The target was an SHSP domain-containing protein from Pseudomonadota.

Target sequence: MHSKDLSRFMWSEALSLLDRADRLHRQFFRPAAMRAPTWEPPVDVVESANRLYVTVALPGVEPETISLSRDEEAMTICAHRAFPVGAASGARIRALEIPHGRFERRIPLPAHAFSLVEQRLHNGCLTLIFSRKEST

Starting nanobody binder, numbered sequentially along its chain: QVQLVESGGGLVQAGGSLRLSCAASGSINLLYDNGWYRQAPGKQRELVAAITFDGDTNYADSVKGRFTISRDNAKNTVYLQMNSLKPGDTAVYYCNLEYRWNGKRYDYWGQGTQVTVSS

The predicted pose of the binder on its target:
């Protein structure tokens, strides 16, 4: 096997690995278009009766790094996951698929329409529960 | 831990105005509500004004139309604009920050700032 053929094989393997990693991230997390290294966590939004349930996937995020803010039109969730600390001096990374660094997600949620009922972090998910404000 | 520091209290003539400020510091990472309470000597602490993170306000009947609560989320600061002050408004004013987390309710209070309205 010529050295040129080995180089092409190695590039092919590298591109395959990058493609697999990219597909995994697209299933759950997307890079924020305007910010590197920032990720958009996946969100479920479910409405039942007069309640709105917002669930944000924040795996491995410490509660102290979660920051919630709200303007008139939307709510913004920010969080941070540190690089995996199991990496002592001399550690080798075998796989690194769970996003780390900064997370940010903006969710349309008019402030005049919804009141916050509950905020919790459980099993790596931030849950926000809102009640629809009554029109008068 | 959240720490609240009130400022802006003092002595003022009846009919005058004061603006109270309450700055929150520490790890404030959740959606929270603010309130201003007051306690006159020999009386129970009473709600004066409240504002939710969503911007909804509520006022005691005795201050409606004269007091305005507002907040600056970027500075984590809540304000109470007090106009047309009356001697009956004399009290220690306390800032409150409240939120729910994992099914529990958390309350934080400032040390209070004295407001005295002379006739």
């Amino acid at each position: 096997m010529h050295s040129k053929d080995l180089s092409r094989f190695m590039w092919s393997e590298a591109l395959s690995l990058l493609d697999r990693a990219d597909r995994l991230h697209r299933q759950f997390f997307r890079p924020a278009a305007m910010r590197a290294p920032t990720w958009e966590p996946p969100v479920d939004v479910v409405e039942s009766a007069n309640r709105l349930y917002v669930t944000v996937a924040l795996p491995g995020v410490e509660p102290e790094t979660i920051s919630l803010s709200r303007d008139e039109e939307a709510m913004t969730i920010c969080a941070h996951r540190a690089f995996p600390v199991g990496a002592a001096s001399g550690a080798r990374i075998r796989a690194l698929e769970i996003p780390h660094g900064r997370f940010e997600r903006r969710i349309p949620l008019p402030a005049h329409a919804f009141s916050l009922v509950e905020q919790r972090l459980h099993n790596g998910c931030l849950t926000l529960i809102f009640s629809r404000k009554e029109s008068t | 831990q959240v720490q609240l520091v009130e400022s802006g209290g003092g002595l003022v003539q009846a009919g005058g105005s004061l603006r109270l400020s309450c700055a929150a510091s520490g790890s404030i990472n959740l959606l929270y509500d603010n309130g201003w309470y007051r306690q006159a000597p020999g009386k129970q602490r009473e709600l004066v004004a409240a504002i939710t993170f969503d911007g909804d306000t509520n006022y005691a009947d005795s201050v409606k139309g004269r007091f305005t609560i507002s907040r600056d989320n970027a500075k984590n600061t809540v304000y109470l604009q007090m106009n047309s002050l009356k001697p009956g408004d004399t009290a220690v004013y306390y800032c409150n920050l409240e939120y729910r987390w994992n099914g529990k309710r958390y309350d934080y209070w400032g040390q209070g700032t004295q407001v005295t309205v002379s006739s």

The structures and binding outcomes described here were all computed, with no experimental measurements behind them.

## Step 1: Asn102Phe

Per the model, Asn102Phe in the binder's CDR3 loop moved binding downward from the starting design. A small polar amide became an aromatic ring, but neither version had a reliable placement on the target, so contacts could not explain the drop. The starting design remained the current lead.

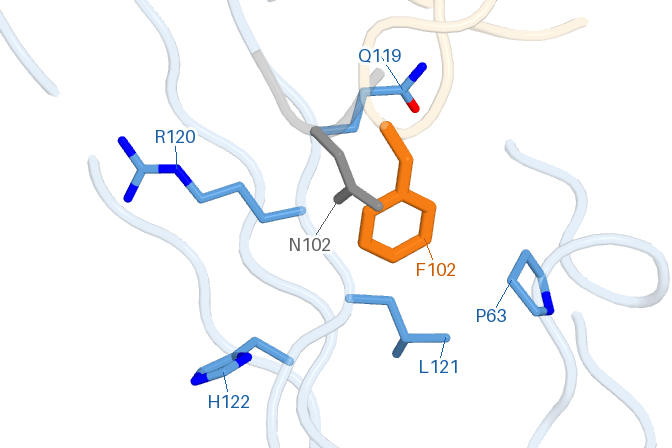
Asn102Phe, with the old side chain in gray, the new one in orange, and target residues including Gln119, Arg120 and Leu121 in blue. The close-ups each come from a single predicted structure, whose polar contacts are dashed; only those that persist from model to model count as bonds in the text.

## Step 2: Phe53Leu and Trp101Arg

Against the current lead, Phe53Leu in CDR2 and Trp101Arg in CDR3 were predicted to make a poorer binder. Two aromatic residues gave way to a smaller hydrophobic one and a positive charge. The binding geometry stayed uncertain, offering no explanation, and both substitutions were dropped.

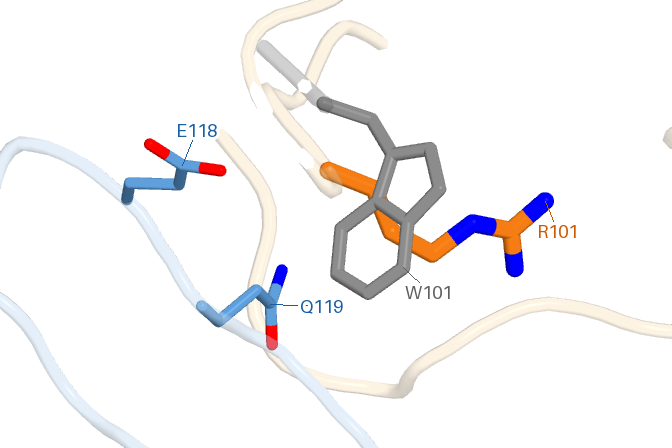
Trp101Arg near target Glu118 and Gln119, with the old binder laid onto the new pose.

## Step 3: Leu31Glu

The predicted effect of Leu31Glu in CDR1 was weaker binding. A carboxylate is costly to bury where a leucine would be comfortable, though without a trustworthy pose for either design, that reason was only a guess. Leu31 stayed.

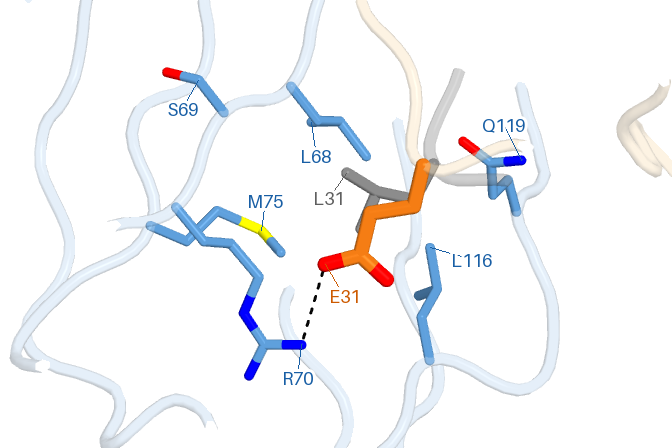
Leu31Glu with target residues including Leu68, Arg70 and Leu116.

## Step 4: Asp54Gly and Trp101Gln

After Asp54Gly in CDR2 and Trp101Gln in CDR3, modelled binding fell below that of the current lead. The pair removed a negative charge and a large ring. The model still could not settle the binder on the target, leaving the cause unknown, and neither substitution was kept.

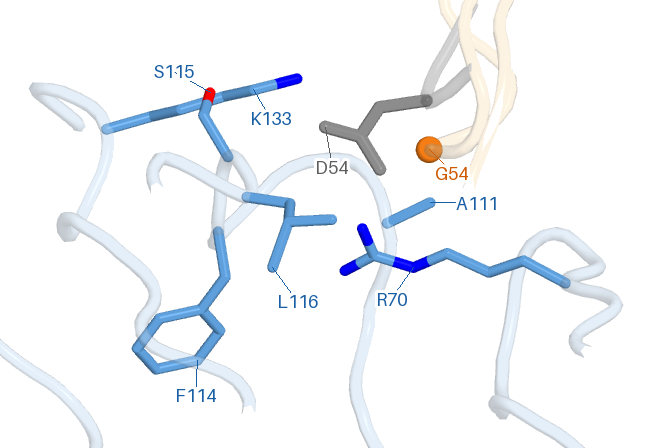
Asp54Gly with target residues including Arg70, Ala111 and Lys133.

## Step 5: Phe53Asp, Trp101Leu and Asn102His

Together, Phe53Asp in CDR2 and Trp101Leu and Asn102His in CDR3 were predicted to make a far better binder. A well-defined pose appeared for the first time. Binder Asp53 formed a salt bridge with target Arg70, something phenylalanine cannot do, while binder Leu101 only grazed target Gln119, Arg120 and Leu121.

The binder's His102 engaged that same target strand, making a backbone-to-backbone hydrogen bond with Gln119, resting against Arg120 and hydrogen bonding to the backbone of Leu121. Charge pairing and strand recognition plausibly worked together, but no single substitution could take the credit. All three entered the current lead.

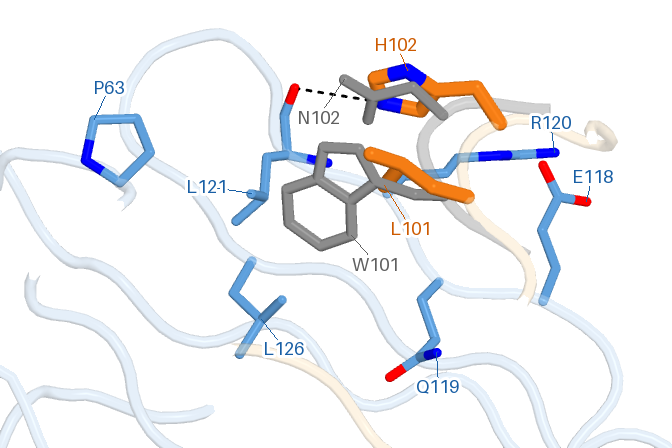
Trp101Leu and Asn102His with target residues including Gln119, Arg120 and Leu121.

## Step 6: Asn29Phe, Leu31Trp and Asp54Met

Asn29Phe and Leu31Trp in CDR1, with Asp54Met in CDR2, were expected to give much weaker binding. In the current lead, binder Asn29 lay against target Glu64, and binder Leu31 nestled among target Leu68, Ser69, Leu116 and Phe130. Binder Asp54 contacted target Arg70 and Ala111 and formed a salt bridge with Lys133.

The variant had no dependable pose. Crowding by the new rings or loss of the salt bridge could have been responsible, and the set was discarded.

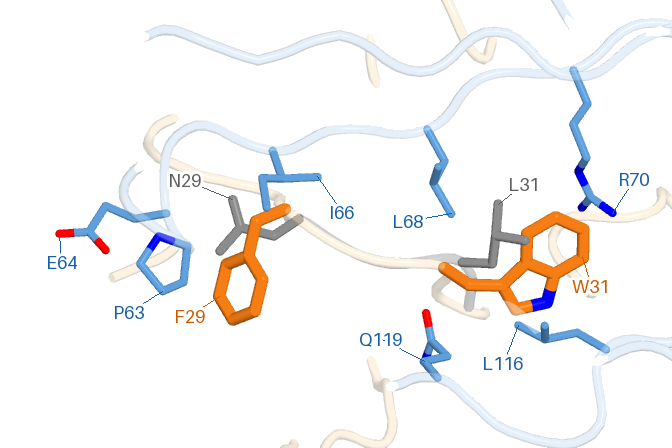
Leu31Trp and Asn29Phe with target residues including Glu64, Leu68 and Leu116.

## Step 7: His102Trp

In the model, His102Trp sent binding sharply downward. The binder's histidine had held the target strand from Gln119 to Leu121, whereas tryptophan left the whole placement uncertain. The larger ring may have been unable to keep the same hydrogen bond geometry. His102 was retained.

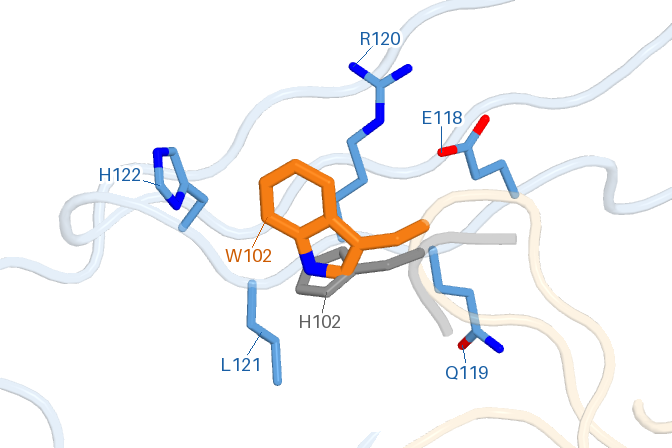
His102Trp beside target residues Glu118 through His122.

## Step 8: Ile28Leu and Tyr99Lys

Compared with the current lead, Ile28Leu in CDR1 and Tyr99Lys in CDR3 gave a better predicted binder. Binder Ile28 had brushed target Ile66 and Ser67, while leucine made no consistent contact. At binder position 99, both tyrosine and lysine just reached target Gln119.

Elsewhere, binder Asn29, Leu30 and Leu31 lost their packing against target Glu64, Gln119 and Ser69, respectively. The contacts did not explain the gain, but both substitutions were carried forward.

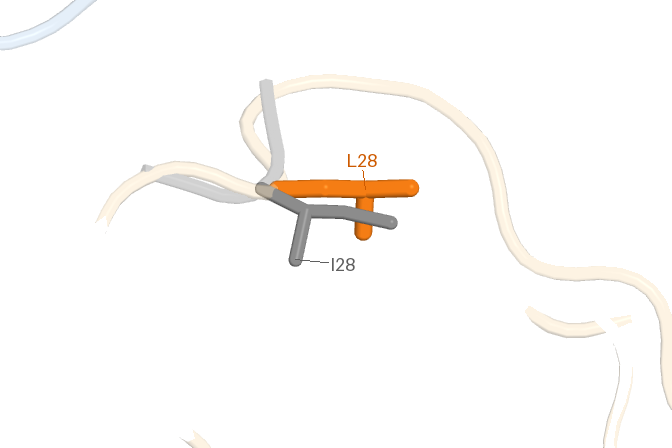
Ile28Leu, with no target residue close enough to be drawn.

## Step 9: Leu30Phe, Arg100Lys and Leu101Asp

Leu30Phe in CDR1, with Arg100Lys and Leu101Asp in CDR3, was predicted to result in far weaker binding. Binder Leu30 had leaned on target Leu121, and binder Leu101 on target Gln119. Binder Arg100 had packed against target Leu116 and hydrogen bonded to its backbone.

The new design could not be placed with confidence and was set aside. Lysine lacks arginine's broad hydrogen bonding group, and aspartate offers little nonpolar surface, but these possible costs could not be separated from the change at position 30.

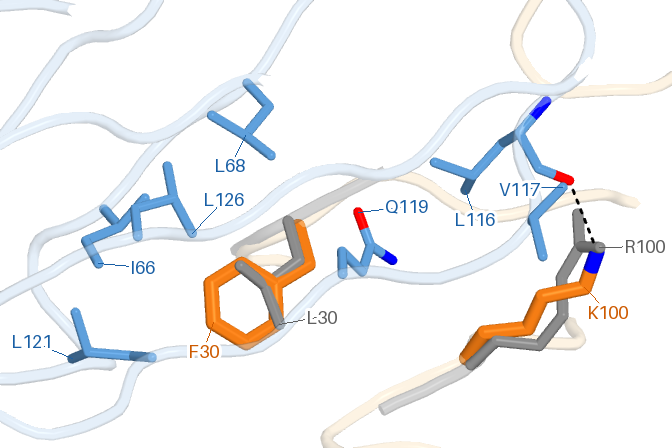
Leu30Phe and Arg100Lys with target residues including Leu116, Gln119 and Leu121.

## Step 10: Leu31His

With Leu31His, computed binding dropped steeply from the current lead. The binder's leucine had packed against target Leu68, Arg70, Leu116 and Phe130, with its backbone hydrogen bonded to Gln119. Histidine yielded no reliable pose and was rejected. Taken with the earlier glutamate, this suggested that the largely hydrophobic patch was a poor home for polar side chains.

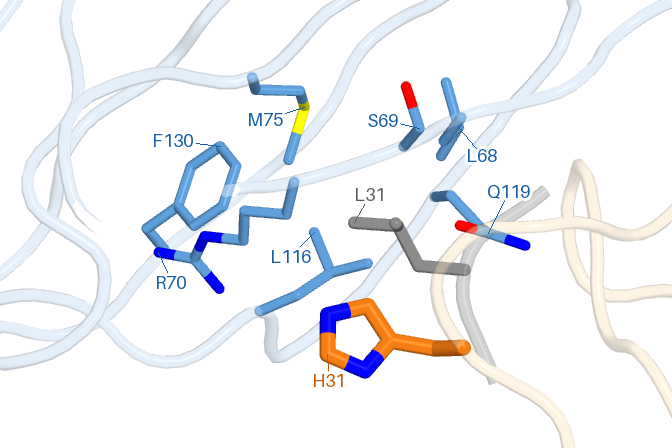
Leu31His with target residues including Leu68, Arg70, Leu116 and Phe130.

## Step 11: Asp53Phe, Arg100Val and Leu101Trp

Asp53Phe, Arg100Val and Leu101Trp were predicted to leave a poorer binder than the current lead. Binder Phe53 traded the salt bridge to target Arg70 for packing against Arg70, Leu116 and Phe130. Binder Val100 kept its backbone hydrogen bond to target Gln119 but lost arginine's hold on Leu116. Binder Trp101 extended the contact with target Gln119 to Arg120 and Leu121.

Binder Asn29 and Asp54 also gained hydrogen bonds, and Leu31 shifted its packing from target Arg70 to Gln119. The additions apparently failed to make up for the lost interactions, and the current lead stood.

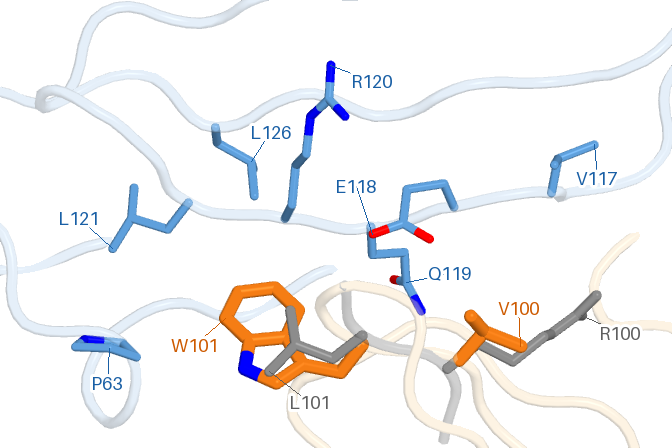
Leu101Trp and Arg100Val with target residues including Val117 through Leu121.

## Step 12: Arg100Gly

On its own, Arg100Gly was expected to weaken binding. Glycine preserved the hydrogen bond from the binder's backbone to target Gln119, which needs no side chain, but lost both the packing and the hydrogen bond with target Leu116. Those contacts probably mattered, although glycine may also have loosened CDR3. Arg100 stayed.

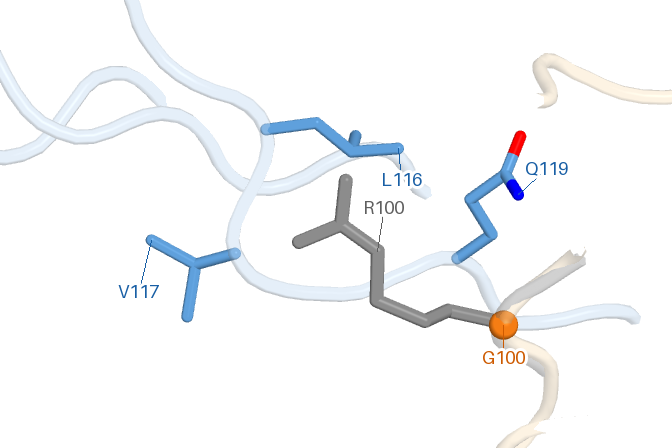
Arg100Gly with target Leu116, Val117 and Gln119.

## Step 13: Asp53Leu

Per the model, Asp53Leu moved binding far downward. Leucine is close to aspartate in size but cannot form its salt bridge with target Arg70, and the pose became uncertain. Charge therefore seemed to be this position's main asset, with phenylalanine's broader packing perhaps a partial substitute in step 11. The current lead kept Asp53.

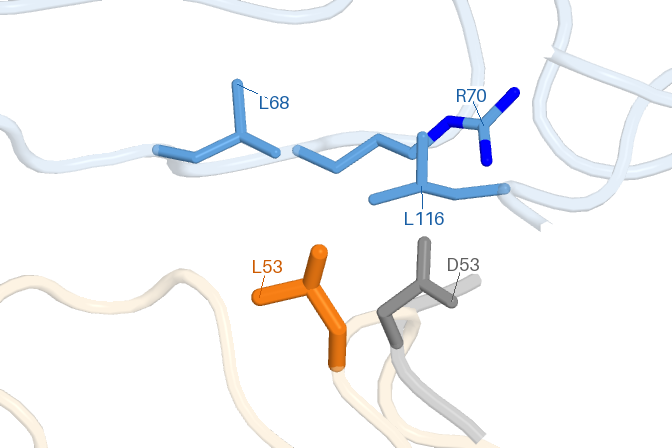
Asp53Leu with target Leu68, Arg70 and Leu116.

## Step 14: Leu30Trp

Against the current lead, Leu30Trp in CDR1 was predicted to give a much better binder. Leucine had packed only against target Leu121. Tryptophan instead spread across target Pro63, Ile66, Leu68, Gln119, Arg120 and Leu126, a wide and mostly nonpolar surface that probably suited its large, flat ring.

Next door, binder Asn29 gained hydrogen bonds to the backbones of target Ile66 and Leu68, while binder Leu31 lost contact with target Phe130. This variant became the current lead.

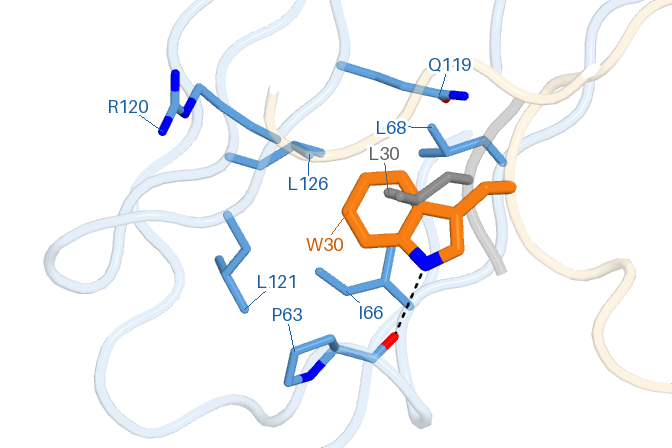
Leu30Trp with target residues including Pro63, Ile66, Leu68 and Leu126.

## Step 15: Asp54Lys and Arg100Tyr

With Asp54Lys and Arg100Tyr, the computed effect was much weaker binding. Binder Asp54 had formed salt bridges with target Arg70 and Lys133 and hydrogen bonds with His112. Lysine found new hydrogen bonds to target Ala111, Phe114 and Ser115, but placed a positive charge beside Lys133.

Binder Tyr100 merely skimmed target Val117 through Gln119, losing the hydrogen bonds to Leu116 and Gln119. Binder Asp56 also let go of target His112, while binder Gly103 gained a hydrogen bond to target Glu118. Both charge reversal and the loss of arginine plausibly hurt, and neither substitution was kept.

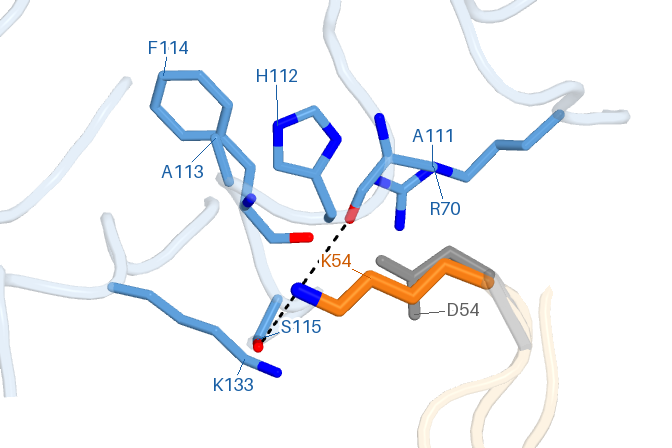
Asp54Lys with target residues including Arg70, His112 and Lys133.

## The resulting design

The best design came from step 14. It carried Ile28Leu, Leu30Trp, Phe53Asp, Tyr99Lys, Trp101Leu and Asn102His, and had a confidently modelled interface and far better predicted binding than the start.

Final sequence: QVQLVESGGGLVQAGGSLRLSCAASGSLNWLYDNGWYRQAPGKQRELVAAITDDGDTNYADSVKGRFTISRDNAKNTVYLQMNSLKPGDTAVYYCNLEKRLHGKRYDYWGQGTQVTVSS

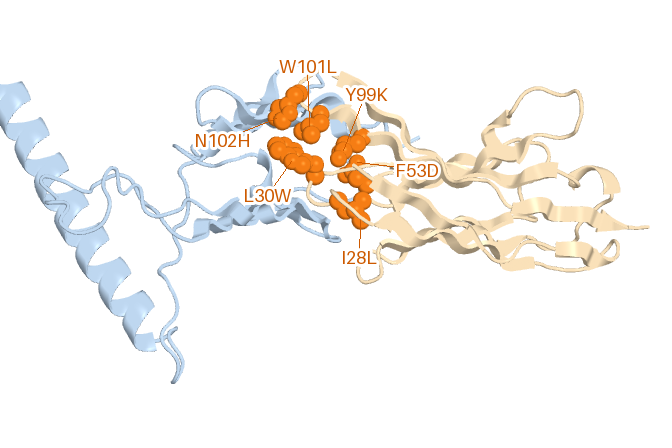
The final complex, with the target in pale blue, the binder in pale orange and side chains that differ from the start as orange spheres.

In CDR1, the predictions favored hydrophobic side chains fitted to their sites: a broad tryptophan at 30 over target Pro63, Ile66, Leu68 and Leu126, and a leucine at 31 against target Leu68 and Leu116. Binder Asn29 added hydrogen bonds to the target backbone.

In CDR2, they favored negative charge, with binder Asp53, Asp54 and Asp56 facing target Arg70 and Lys133, although position 56 was never varied. In CDR3, they favored Arg100 and His102, whose side chains hydrogen bonded to the target backbone at Leu116 and Leu121, with binder Leu101 resting on target Gln119.

The clearest things to avoid, by these predictions, were a polar residue at binder position 31, a hydrophobic replacement for Asp53, removal of the Arg100 side chain and a bulky aromatic at 102. Replacing Asp54 also fared poorly, though it was only tried alongside other substitutions.